Engineer: The target comes from human Neuralized-like protein 4 (NEURL4): TLEFLENHGKNILLSNGNRTATRVASYNQGIVVINQPLVPQLLVQVRIDFLNRQWTSSLVLGVITCAPERLNFPASACALKRAAWLLRGRGVFHNGLKICEKFGPNLDTCPEGTILGLRLDSSGGLHLHVNGVDQGVAVPDVPQPCHALVDLYGQCEQVTIVNP

The starting design is an 83-residue minibinder: SKEEDLFKEAEEFAKYALELLEEGDYEYAAELYLLAAEDALEAGNPELAFEYARKAIELAKKSGNEELLKEAEELLEKIKEEL

Structure prediction before any mutation:
């Protein structure tokens, strides 16, 4: 079954059979990774459970291409540089740089209850799903193997893995 | 070269930090300035690194984020040793 990996950001507490991640301190140190690599038939979905609107930015969603089990995670996903392709706000980022100005909805404004999904297509394209609706290809050719990543940043204090 | 790539990356981090500043996102802007400072220092430009680290400190203060402020202040002290 899909679970968050036991190796995670230091402010994360895992619960619900490692299917729920909660950031229990501060605004960062909230990186979590799904325990299975993405493959074309796999849709990884998380529901935003709890937001604290005192922060301006919210969660970052994306993929990590280096082996995550023993990685010393940085404070935020943007510091993964070349190892990550990230969706933040409306932008797509790689190596700390914005590579697409607008893609999909603004993640900073997604309300509690939003279900966000990631999958690879057969060409290695990374798709975002929002509440079950495919938003298209965010990144056209992601190196494999890669794992889905969520950074419980700022507003986002809890997410739960949900079935498609 | 590695130094040229790091310098360019530092400039791009600083550019995105300015965009976030204009949107009022002080915390993420401060984090981007910290990344810019780290890259500038590694590129052998401690004067630029100092400038970026000072911006990170200013923004961390505005955000009220004490942990980020401590991180930024520690980096500034490291940079001063190379000025």
């Amino acid at each position: 079954t899909l679970e968050f990996l036991e190796n995670h950001g230091k402010n994360i507490l895992l619960s619900n059979g490692n299917r729920t991640a909660t950031r229990v301190a501060s605004y960062n140190q909230g990186i979590v990774v799904i325990n299975q690599p993405l493959v074309p038939q796999l849709l990884v979905q998380v529901r935003i459970d709890f937001l604290n609107r005192q922060w301006t930015s919210s969660l970052v969603l994306g993929v990590i291409t280096c082996a995550p089990e023993r990685l010393n995670f940085p404070a935020s996903a943007c510091a993964l540089k070349r190892a990550a392709w990230l969706l933040r706000g409306r932008g797509v980022f790689h190596n700390g740089l914005k590579i697409c100005e607008k893609f999909g909805p603004n993640l900073d404004t997604c309300p509690e209850g939003t279900i966000l999904g990631l999958r690879l297509d057969s060409s290695g394209g990374l798709h975002l799903h929002v509440n079950g609706v495919d938003q298209g290809v965010a990144v056209p050719d992601v190196p494999q193997p890669c794992h889905a990543l969520v950074d419980l940043y700022g507003q986002c204090e809890q997410v739960t893995i949900v079935n498609p | 070269s590695k130094e040229e790539d790091l310098f360019k990356e530092a400039e791009e981090f600083a550019k995105y930090a300015l965009e976030l500043l204009e949107e009022g996102d002080y915390e993420y802007a401060a984090e981007l300035y910290l990344l810019a400072a780290e890259d500038a220092l590694e590129a052998g430009n401690p004067e630029l690194a100092f400038e970026y680290a000072r911006k990170a400190i200013e923004l961390a203060k505005k955000s009220g984020n004490e942990e980020l402020l401590k991180e930024a202040e520690e980096l500034l002290e490291k940079i001063k040793e190379e000025l």

How does it sit on the target?

Analyst: This helical binder has no reliable placement on it. Every structure and outcome we discuss is computed, and none comes from a binding measurement.

Engineer: What happens with binder substitutions E23K, in helix 1, and K70E, in helix 4?

Analyst: The calculation is indifferent, rating this variant as poorly as the start. The two charge reversals leave the binder without a settled position, so the start remains the parent sequence, the best design so far.

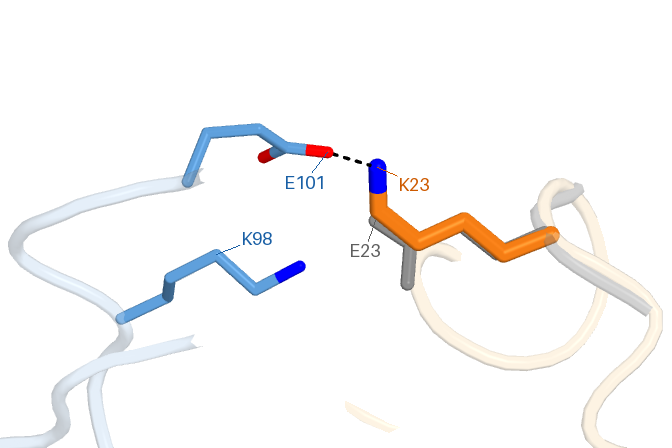
E23K with target K98 and E101, the old binder overlaid on the new pose, showing the old side chain in gray, the new in orange and target residues in blue. Only one of the repeated predictions is pictured each time, with dashes for its possible hydrogen bonds; some don't hold up in repeat predictions, and the text doesn't count them.

Engineer: And E27M, in helix 2?

Analyst: It is predicted to be very helpful. The binder now takes a defined position, with M27 against target Y27, W55 and Y153. Flexible, nonpolar methionine probably suits this aromatic cluster better than glutamate, whose charge is costly to bury. M27 joins the parent sequence.

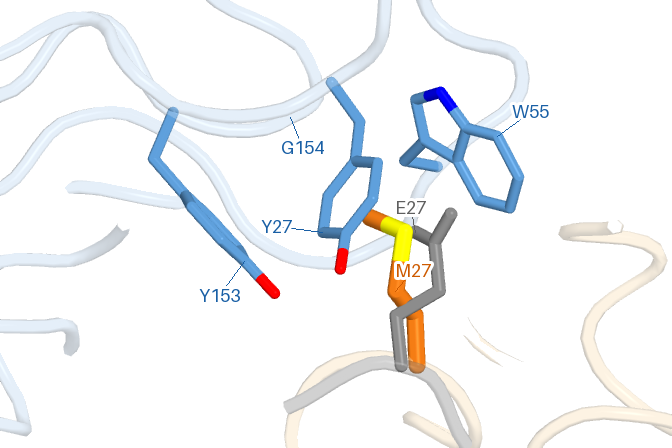
E27M with target Y27, W55, Y153 and G154.

Engineer: What about E12M, Y16L and L20M, all in helix 1?

Analyst: That variant is disfavored by the calculation and dropped. Binder position 12 shifts from target L97 to G96, while position 20 stays peripheral. L16 still meets target F93 but lacks the tyrosine's hydrogen bond to R88, and the salt bridge to target K98 passes from binder E19 to E23. The lost hydrogen bond may matter here, though no substitution can be blamed individually.

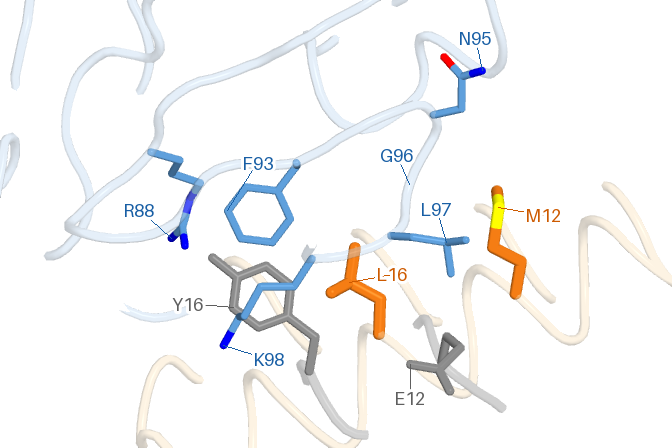
Y16L and E12M with target R88, F93, N95, G96, L97 and K98.

Engineer: How does E23K do alone?

Analyst: It is predicted to be harmful, so E23 stays. The glutamate has no lasting target contact, and the lysine only grazes target T56. Binder Y28 and E31 actually gain hydrogen bonds, so the contacts do not explain the result.

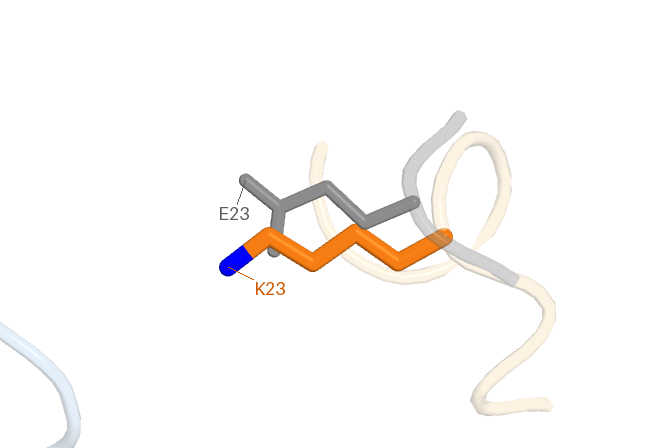
E23K, with no target residue near enough to draw.

Engineer: And E23K with K70E, now that M27 is present?

Analyst: The calculation disfavors the pair, and the parent sequence stands. Neither position holds onto the target before or after. Target R88 trades a hydrogen bond from binder Y16 for one from Y28 and loses its salt bridge with binder D25, so the cost may be indirect.

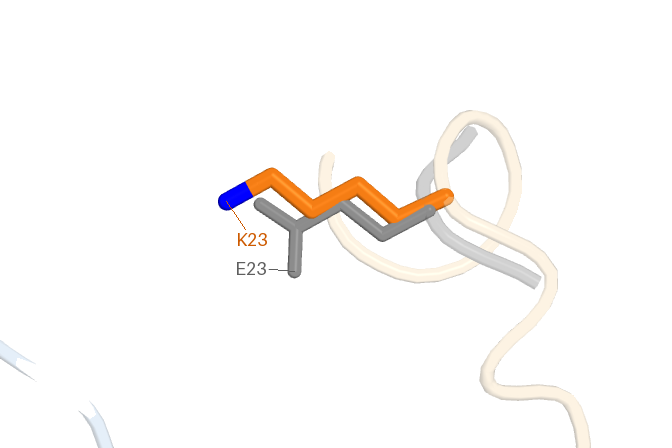
E23K in the paired variant, with no target residue within drawing range.

Engineer: What do Y16L and L20M do alongside L32Y, in helix 2?

Analyst: Together they are predicted to be highly advantageous, and all three carry forward. Where L32 only brushes target C78, Y32 lies against C78 and R88 and hydrogen-bonds to that arginine. L16 rests on target L97 and K98, and M20 remains marginal. Y32 plausibly replaces the hydrogen bond that Y16 gave R88. That would fit the earlier setback with Y16L and L20M, but that variant also carried E12M, so the comparison does not isolate L32Y.

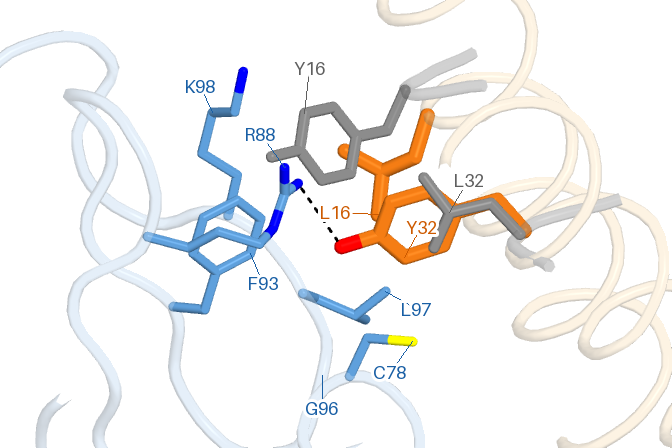
Y16L and L32Y with target C78, R88, F93, G96, L97 and K98.

Engineer: What does Y32K do at that same position?

Analyst: It is predicted to be severely damaging, so Y32 is kept. Lysine hydrogen-bonds to the backbone of target C78 and G96 but gives up the interactions with R88, and binder E31 loses hold of target S76 and C78. A neutral ring with a hydroxyl likely suits a site beside arginine much better than another positive charge does.

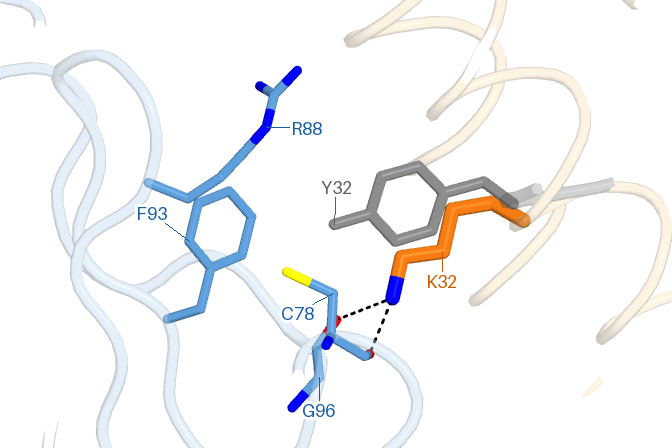
Y32K with target C78, R88, F93 and G96.

Engineer: And K70E by itself?

Analyst: It is predicted to be harmless, with no real gain, and is not adopted. Neither side chain engages the target from this spot in helix 4, which fits the lack of effect.

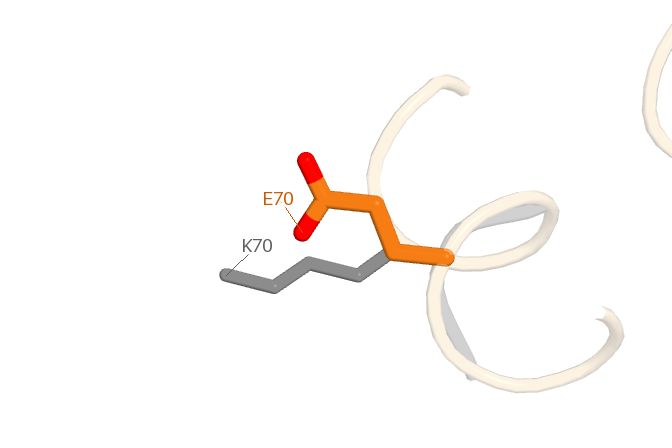
K70E, with no target residue close enough to show.

Engineer: How do E23K and K70E fare on the current parent sequence?

Analyst: Here they are slightly favored by the calculation, and both are kept. K23 skims target T56, while E70 stays out of contact. Binder E9 picks up target L97 as E12 and L16 release it; binder E31 settles against target Y27, and M27 leaves target Y153. These exchanges give no clear cause for the small gain. The pair was harmful on the preceding parent sequence, so its effect seems to depend on context.

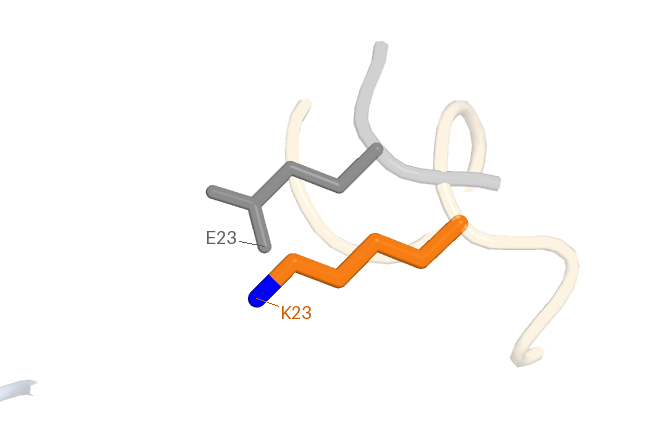
E23K, without any target residue near enough to appear.

Engineer: What about L35V, in helix 2?

Analyst: The substitution is predicted to be harmful, and L35 remains. Leucine covers target C78 and A79, whereas valine meets A79 and K81, and binder E9 loses its salt bridge to that lysine. The shorter side chain probably cannot reach C78, and its beta branching is also less comfortable in a helix.

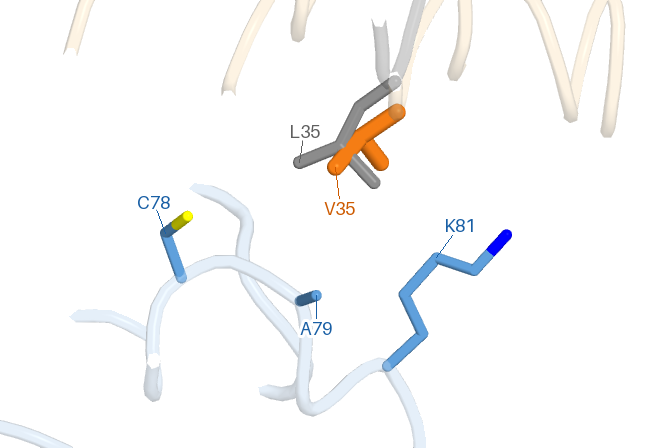
L35V with target C78, A79 and K81.

Engineer: And S63M in helix 3 with L68F in helix 4?

Analyst: This variant is disfavored by the calculation and set aside. Binder position 63 is off the interface either way, and F68 loses the leucine's faint touch on target Y27. That tyrosine also loses close packing with binder E31 and N65, although N65 gains a hydrogen bond to it. A looser fit there may be the cost.

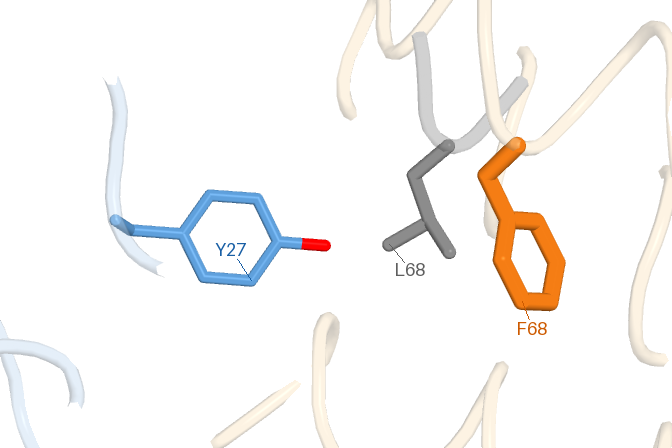
L68F with target Y27.

Engineer: What if L68F comes with E12M instead?

Analyst: That combination is predicted to be damaging, leaving the parent sequence unchanged. M12 sits against target L97, which E12 hardly reaches, while F68 makes no lasting contact. Packing is lost between binder E31 and target Y27, and between binder L35 and target C78. Those losses may outweigh the gain, but the two substitutions cannot be separated.

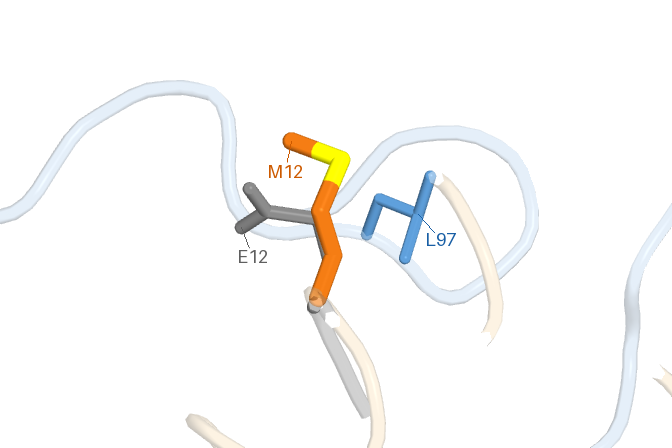
E12M with target L97.

Engineer: How about S63A with E67D and L68F?

Analyst: The calculation disfavors the trio, and none is retained. Binder positions 63 and 67, in helices 3 and 4, stay clear of the target, and F68 grazes target Y27 as leucine does. Binder N65 gains a hydrogen bond to Y27, but E31 no longer lies snugly against it. All three L68F variants share that loss, which casts suspicion on the bulkier phenylalanine without isolating it.

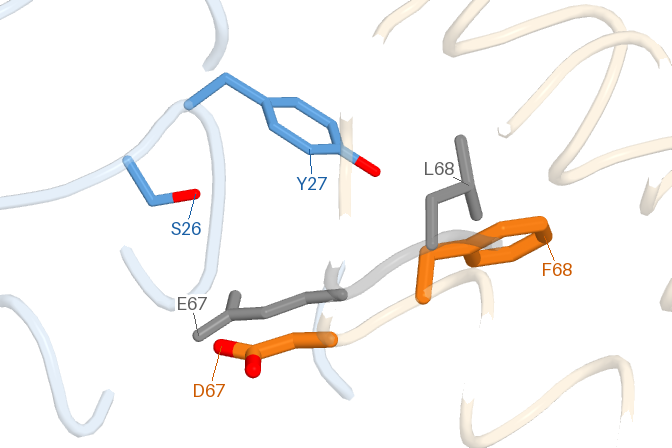
L68F and E67D with target S26 and Y27.

Engineer: And L16V in helix 1, D25N in the following loop, and E31W in helix 2?

Analyst: They are predicted to be very harmful and are discarded. The binder no longer finds a dependable position. In the parent sequence, L16 touches target F93, D25 meets target T56 and hydrogen-bonds to S57, and E31 hydrogen-bonds to target Y27, S76 and Y153. Bulky tryptophan is unlikely to reproduce the glutamate's network, though either of the other substitutions could contribute.

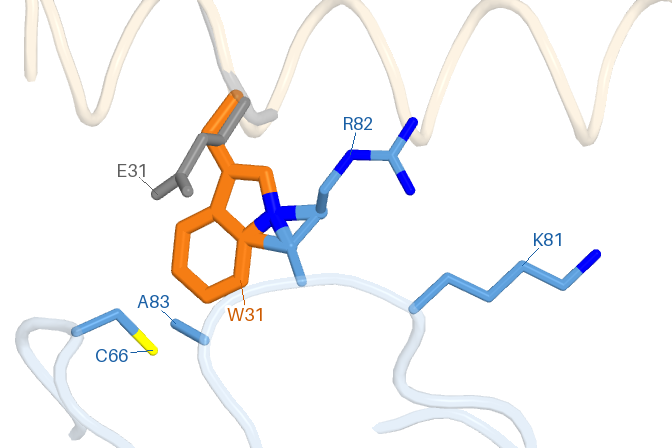
E31W with target C66, K81, R82 and A83, the old binder overlaid on the new pose.

Engineer: Which design is best overall?

Analyst: The one carrying Y16L, L20M, E23K, E27M, L32Y and K70E. It is strongly favored over the start, and its interface is predicted with confidence.

Its sequence is: SKEEDLFKEAEEFAKLALEMLEKGDYMYAAEYYLLAAEDALEAGNPELAFEYARKAIELAKKSGNEELLEEAEELLEKIKEEL

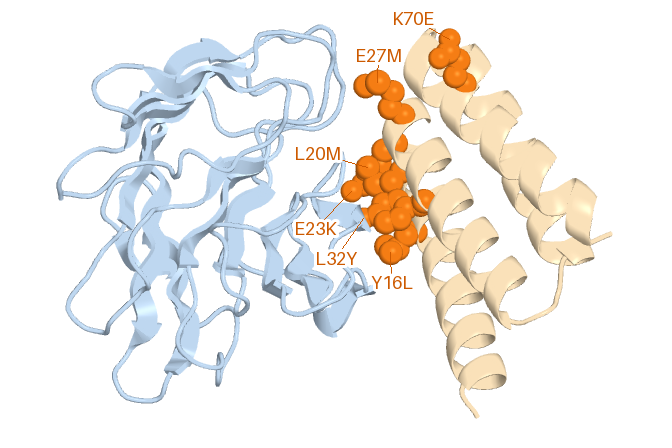
The whole final complex, with the target pale blue, the binder pale orange and side chains that differ from the start as orange spheres.

Engineer: So what does this target want from a binder?

Analyst: The predictions favor an interface centered on binder helix 2. Single substitutions support methionine over glutamate at 27, against target Y27 and W55; tyrosine over lysine at 32, against target C78 and R88; and leucine over valine at 35, spanning target C78 and A79.

Other preferences rest on modelled contacts or grouped substitutions. Binder Y28 lays an aromatic ring against target S57, C78, R88 and Y153, while binder D25 and E31 supply hydrogen bonds. From helix 1, nonpolar F13 covers target K81, G96 and L97, and L16 meets target F93. Acidic residues complement the target's lysines, with binder E9 and D39 at K81, and E19 at K98.

The predictions argue against placing charge in the aromatic cluster, putting lysine at 32, shortening the side chain at 35, or disturbing 16, 25 and 31 together. They also give no support to phenylalanine at 68, and they favor the peripheral charge reversals at 23 and 70 only slightly, and only in one background.